# Mutating a minibinder against a Rhodobacterales helix-turn-helix protein

The starting design was a helical minibinder of 93 residues, modelled against a helix-turn-helix domain-containing protein from Rhodobacterales. All structures and binding outcomes here were computed, not measured.

Target: MNKPANTDRARPFLDIAERIQWHRQIVGLTQKQYAQSILTKRSAFSLWEAGTHRLSLNGALAIHRKYGLTLDFLYLGDSDALPMTLRNAWLEDHPAYPVRAIQPDEIKHGGGDSRS

Starting design: SLKEEDKEVLLGFSANHLYRLLDFQREDLHYLQAKGKASPEEVKKEQKKIDEAEELVVKLRKIPDSDKEEVKKLKEKIIKAIQERDKVIEKLQ

Predicted starting complex, target first:
């Protein structure tokens, strides 16, 4: 399920935050436990997950080092290079939105978009 | 300084990914200026450093992949510039 672009000016990094929170829920940890597992201050992690602060490069590297999430996924939402199990879980939780009901004329114009 | 594992990850970045990280830092500086946390002078100074790193990304795109040492050397310069700006941005927040 693809989300609309984030327009929340109070939380400008919500897309990044959503991916971090999703993964924390996958591994079943609290914010404190997750932050500890990547050797990061809980206060910094909480701000990242709130979407008010951009994930720092050091934070992204720590997550990658501990859990194998790619930086392309964390920053840009590109799941193509994730380990297969994580990629499948992410795509299962974020299927494409149903855009229209009726017929497969989306091949012709607005139905499908080509990608990766 | 960089941990060895982190250096290897960062060297795996494409030129396009490095460019987008620089673009994110440009957005961060504008945001901090709008919030009154960075002066226009600080933002201009840091943006000049971002511009210099973007020029290195342009050079990186022109280097043949077979020149592995030159690619690595140039990526290391770009990554160092990104890390220096990341520290400045964190301090201003």
């Amino acid at each position: 399920m693809n989300k609309p672009a984030n327009t929340d000016r109070a939380r400008p990094f919500l897309d990044i935050a959503e991916r971090i929170q999703w993964h924390r829920q996958i591994v079943g940890l609290t914010q404190k436990q997750y932050a500890q597992s990547i050797l990061t201050k809980r206060s910094a992690f909480s701000l990242w997950e709130a979407g008010t602060h951009r994930l720092s490069l050091n934070g992204a590297l720590a997550i990658h080092r501990k859990y194998g999430l790619t930086l392309d996924f964390l920053y840009l939402g590109d799941s193509d290079a994730l380990p297969m199990t994580l990629r499948n879980a992410w795509l299962e939780d974020h299927p494409a939105y149903p855009v229209r009901a009726i017929q497969p004329d989306e091949i012709k114009h607005g139905g499908g978009d080509s990608r990766s | 300084s960089l941990k060895e594992e982190d250096k290897e990850v960062l060297l795996g970045f494409s030129a396009n990914h490095l460019y987008r990280l620089l673009d994110f830092q440009r957005e961060d500086l504008h945001y901090l200026q709008a919030k009154g946390k960075a002066s226009p002078e600080e933002v201009k100074k840091e943006q000049k450093k971002i511009d210099e790193a973007e020029e290195l990304v342009v050079k990186l795109r022109k280097i043949p992949d077979s020149d592995k040492e030159e690619v690595k050397k140039l990526k290391e310069k770009i990554i160092k510039a990104i890390q220096e700006r990341d520290k400045v941005i964190e301090k201003l927040q």

On the binder's first helix, Glu5 and Asp6 formed salt bridges with target Arg65, while Val9 and Leu10 covered target Leu61. The second helix ran past target Asp72, Tyr75 and Leu76, then paired Glu27 and Asp28 with target Arg54. Each trial mutated the current lead and was compared with it.

## Trial 1: Phe24Glu/Asp86Arg

Phe24Glu/Asp86Arg decreased predicted affinity. Phe24 had rested against target Arg54, Tyr75 and Leu76, while Asp86 only grazed target Ser56 and Leu57. A carboxylate may suit that largely nonpolar patch poorly, but the variant could not be placed reliably.

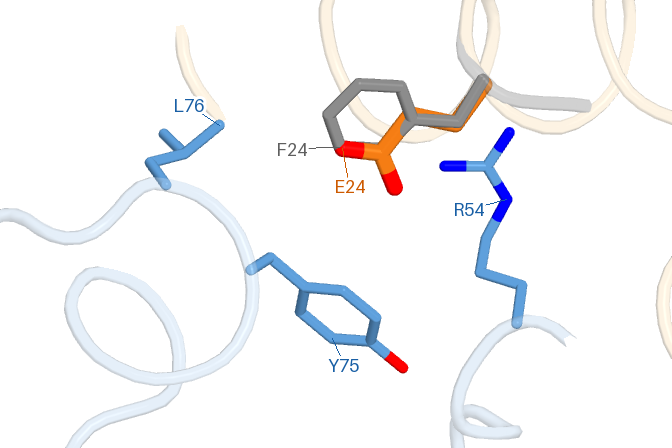
Phe24Glu on the earlier pose near target Arg54, Tyr75 and Leu76, with the old side chain gray, the new orange and target residues blue. These views use one predicted model apiece and draw its polar contacts as dashes; only those that persist from model to model count as bonds in the text.

## Trial 2: Val9Ser/Leu21Lys/Asp28Leu

Predicted affinity decreased with Val9Ser/Leu21Lys/Asp28Leu. Two hydrophobic side chains, facing target Leu61 and Tyr75, became polar, and an acid paired with target Arg54 was removed. Any could have mattered, and no trustworthy pose emerged.

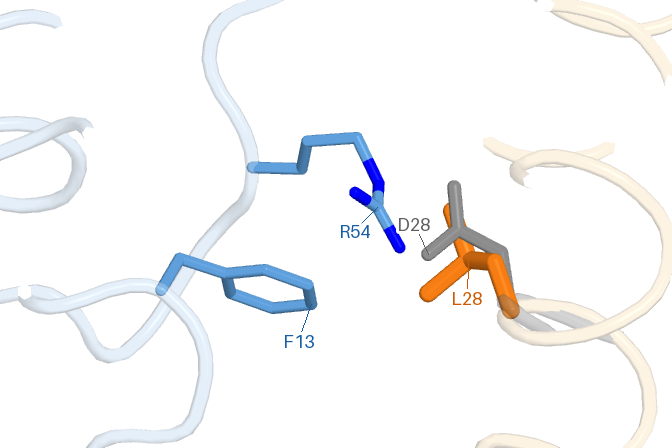
Asp28Leu on the earlier pose, beside target Phe13 and Arg54.

## Trial 3: Phe13Met/His17Arg

Phe13Met/His17Arg greatly increased predicted affinity and became the current lead. Met13, in a binder loop, kept the contact with target Leu71. His17 had hydrogen-bonded to target Asp72, whereas the longer, charged Arg17 formed salt bridges with both Asp72 and Asp78. The binder also shifted, bringing Asp28 and Tyr31 against target Phe13, so the bridges were only one possible cause.

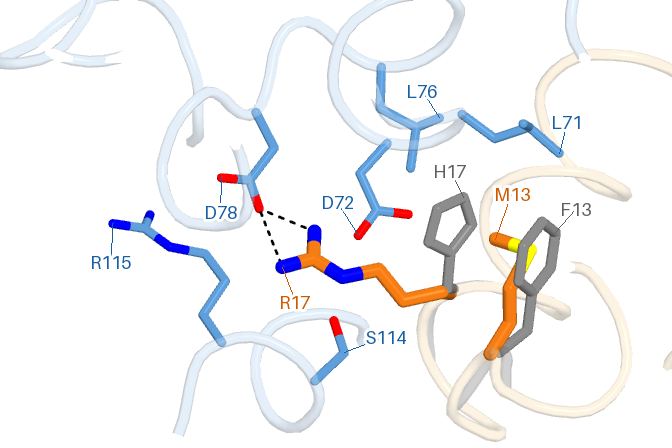
Phe13Met and His17Arg in the new pose, near target Leu71, Asp72 and Asp78.

## Trial 4: Glu5Tyr/Asp28Trp

A large decrease in predicted affinity followed Glu5Tyr/Asp28Trp. Both aromatic rings touched the target, but the salt bridges to its Arg65 and Arg54 were gone. Packing apparently could not replace charge pairing at one or both sites.

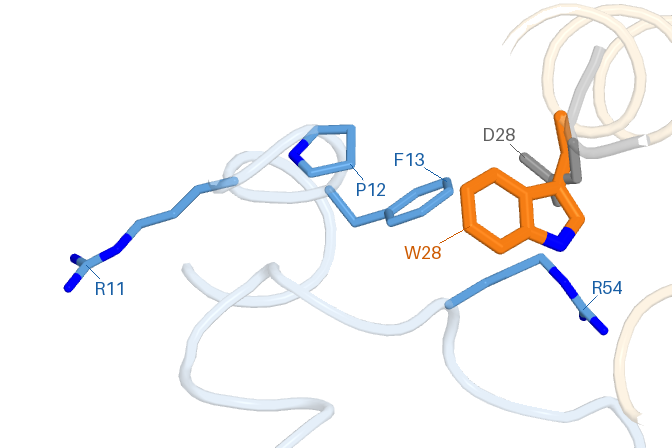
Asp28Trp beside target Pro12, Phe13 and Arg54.

## Trial 5: Asp6Glu/Glu27Tyr/Gln93Met

With Asp6Glu/Glu27Tyr/Gln93Met, predicted affinity decreased sharply. Asp6 had paired with target Arg65, and Gln93 had hydrogen-bonded to the backbone of target Arg54; Glu27 had no persistent partner in this lead. The new pose was too uncertain to show what had changed.

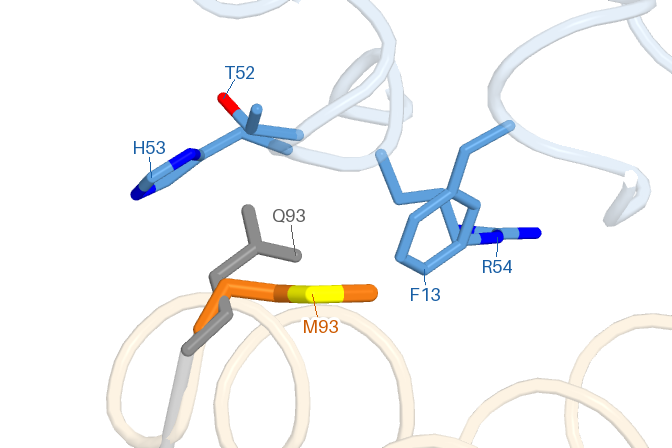
Gln93Met on the earlier pose, near target His53 and Arg54.

## Trial 6: Tyr19Leu/Gln25Trp/Glu27Asp

Tyr19Leu/Gln25Trp/Glu27Asp left predicted affinity about the same, and the lead stood. Binder positions 19 and 27 lacked stable target contacts before and after. Trp25 leaned on target Arg54, which Gln25 had only brushed, without evident net benefit.

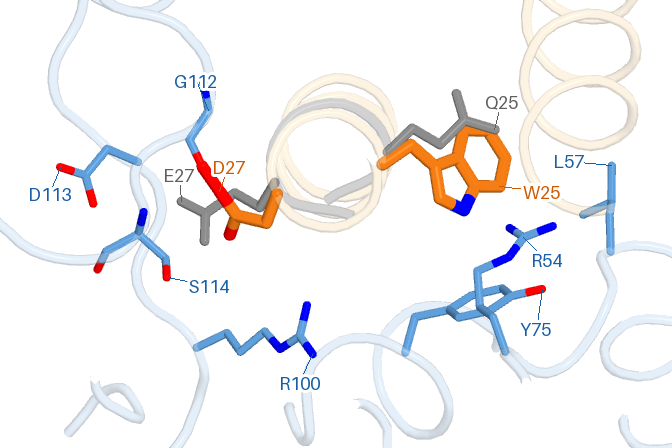
Gln25Trp and Glu27Asp in the new pose, with target Arg54, Leu57 and Tyr75.

## Trial 7: Glu5Leu/Asp28Glu

Predicted affinity decreased for Glu5Leu/Asp28Glu. Glu28 preserved the salt bridge to target Arg54, but Leu5 lost touch with target Arg65, and binder Arg17 parted from target Asp78. Either the missing charge or the longer acid may have unsettled the fit.

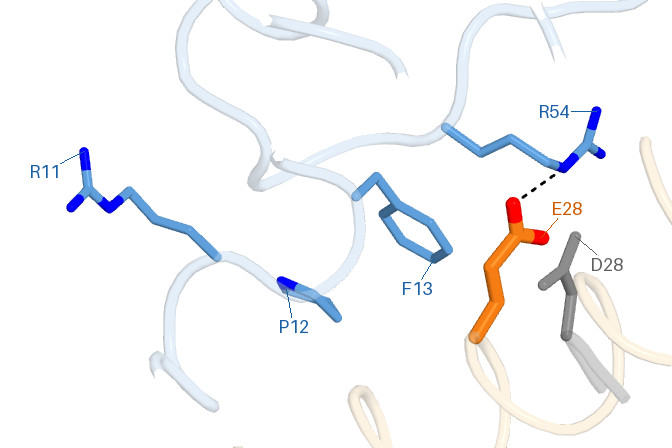
Asp28Glu beside target Phe13 and Arg54.

## Trial 8: Leu21Trp/Ile89Leu

Leu21Trp/Ile89Leu brought a decrease in predicted affinity. Trp21 reached target Leu57 as well as Tyr75, but Leu89, on the fourth helix, lost isoleucine's contact with target Arg54. Binder Met13 also left target Leu71, so the added bulk may have displaced other packing.

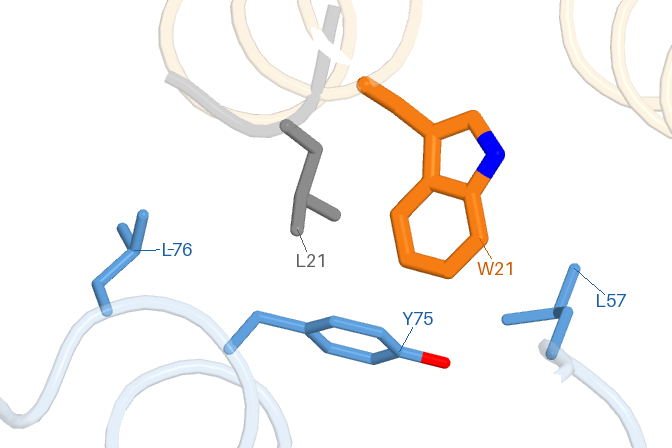
Leu21Trp among target Leu57, Tyr75 and Leu76.

## Trial 9: Gln93Glu

Gln93Glu alone decreased predicted affinity. The binder's terminal glutamine had lain against target His53 and Arg54, hydrogen-bonding to the latter's backbone; glutamate held neither contact. Unlike the amide, a carboxylate cannot donate a hydrogen bond, which may explain the loss.

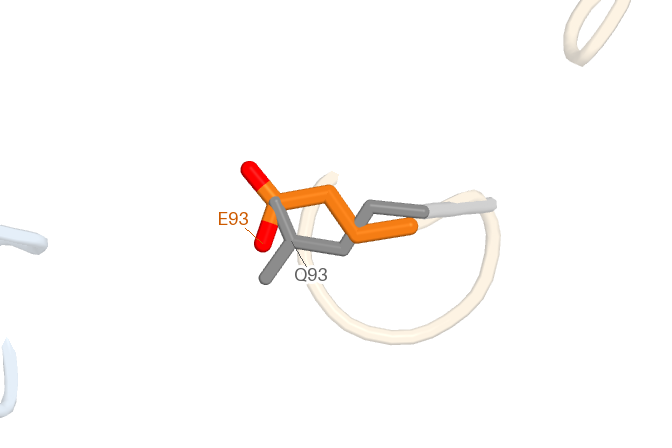
Gln93Glu in the new pose, with no target residue close enough to draw.

## Trial 10: Leu21Phe

Predicted affinity was essentially unchanged by Leu21Phe, which was not retained. Like tryptophan, the ring added target Leu57 to the Tyr75 contact while binder Met13 lost target Leu71. Gain and loss may have cancelled.

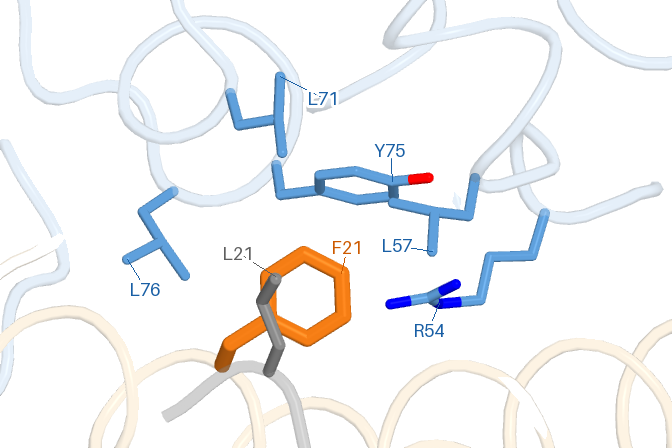
Leu21Phe with target Leu57, Leu71 and Tyr75.

## Trial 11: Val9Ala

Val9Ala caused a large decrease in predicted affinity. Valine had sat against target Leu61 and His64, which alanine scarcely reached. Removing just two methyl groups probably left this hydrophobic contact underfilled, consistent with the earlier variant containing Ser9.

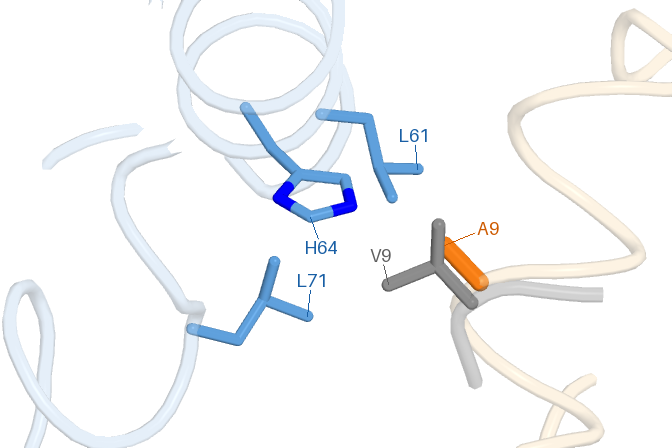
Val9Ala facing target Leu61, His64 and Leu71.

## Trial 12: Gly12Lys

Predicted affinity increased with Gly12Lys, making it the current lead. Neither residue had a lasting target contact, so the effect was presumably indirect, perhaps through stiffening the end of the first helix. In the shifted pose, binder Glu27 regained target Arg54, while Arg17 exchanged target Asp78 for Leu76.

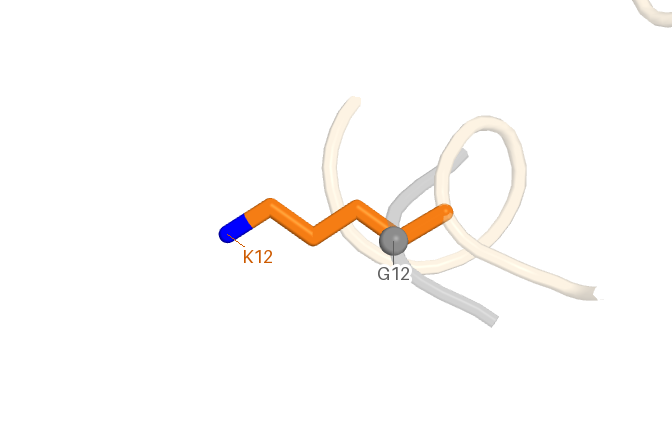
Gly12Lys, with no target residue close enough to draw.

## Trial 13: Glu5Asp/Glu27Ala

Glu5Asp/Glu27Ala decreased predicted affinity steeply. The shorter Asp5 no longer touched target Arg65, and Ala27 gave up the salt bridge to target Arg54, although binder Asp86 gained one. The two mutations' contributions could not be separated.

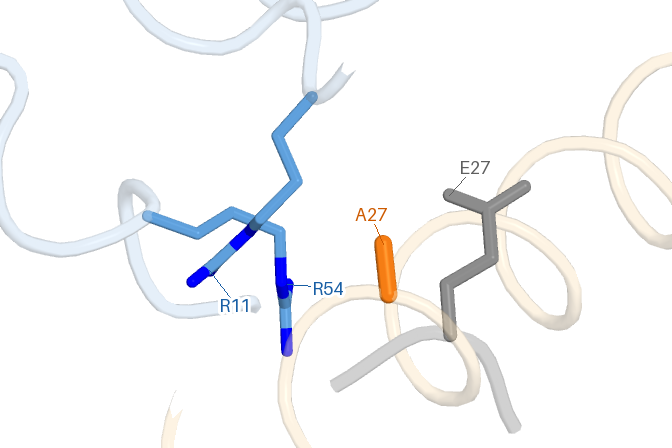
Glu27Ala near target Arg11 and Arg54.

## Trial 14: Glu27Arg

Glu27Arg made little difference to predicted affinity and was not kept. Reversing the charge traded a salt bridge with target Arg54 for one with target Asp15. The original pairing thus seemed replaceable.

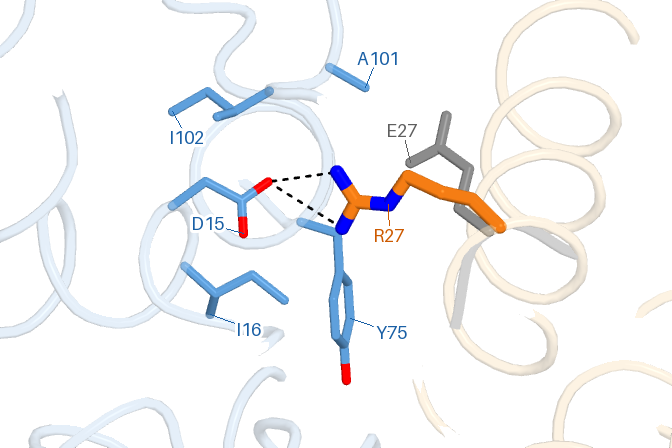
Glu27Arg in the new pose, near target Asp15 and Ile16.

## Trial 15: Leu2Ser/Arg17Glu/Phe24Lys

Leu2Ser/Arg17Glu/Phe24Lys increased predicted affinity and became the current lead. Leu2 had skimmed target Leu61; Ser2 met target Arg65. Lys24 kept target Tyr75 and exchanged Arg54 for Ile16 and Leu76, probably using a hydrocarbon stretch longer than glutamate's.

Glu17 replaced a salt bridge to target Asp72 with a like-charge approach, which hardly explains a gain. Binder Arg20, now paired with both target Asp72 and Asp78, may have compensated. No single mutation could be credited.

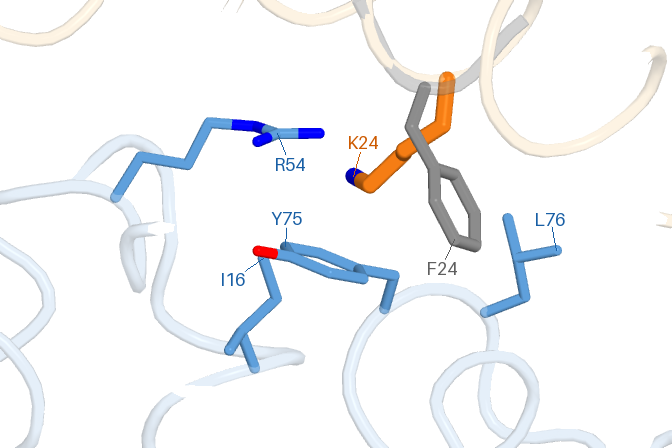
Phe24Lys in the new pose, with target Ile16, Tyr75 and Leu76.

## Trial 16: Asp6Glu/Leu10Val

Predicted affinity decreased greatly with Asp6Glu/Leu10Val. Glu6 stayed against target Leu61 but lost the salt bridge to target Arg65, and the shorter Val10 made only glancing contact with Leu61. Side-chain length probably mattered at one or both positions.

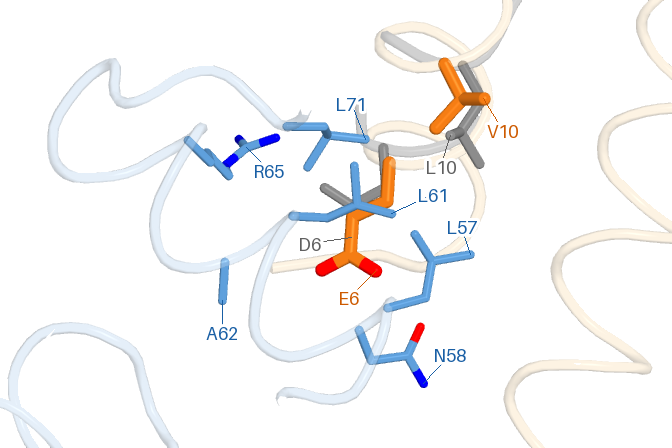
Asp6Glu and Leu10Val around target Leu61 and Arg65.

## The final design

The best design came from trial 15 and carried Leu2Ser/Gly12Lys/Phe13Met/His17Glu/Phe24Lys relative to the start. Its predicted affinity was far higher, and its interface was modelled with confidence.

Final design: SSKEEDKEVLLKMSANELYRLLDKQREDLHYLQAKGKASPEEVKKEQKKIDEAEELVVKLRKIPDSDKEEVKKLKEKIIKAIQERDKVIEKLQ

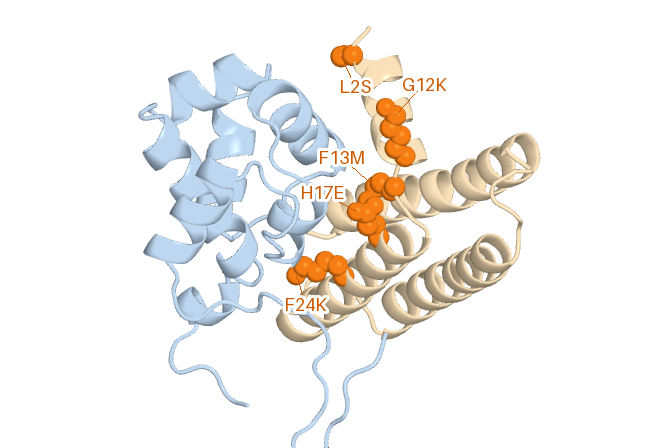
The final complex, with the target pale blue, the binder pale orange and side chains differing from the start as orange spheres.

## What this target wants from a binder

The predictions favor close hydrophobic packing on target Leu61 and His64. Binder Val9 had the clearest support, with Leu10 alongside and Met13 on target Leu71. Against target Tyr75, position 21 accepted leucine or phenylalanine, and position 24 accommodated phenylalanine or lysine.

Around that patch, they favor complementary charges: binder Asp6 against target Arg65, Asp28 and Asp86 against target Arg54, and an arginine, at position 17 or 20, against target Asp72 and Asp78. Gln93 was preferred over glutamate beside the target's Arg54 backbone, and lysine over glycine at binder position 12, despite making no steady contact.

The predictions argue against shrinking binder Val9 or making position 93 acidic. Every variant altering binder Glu5, Asp6 or Asp28 also decreased predicted affinity, though always with other mutations present. Larger aromatic side chains added contacts without any predicted gain.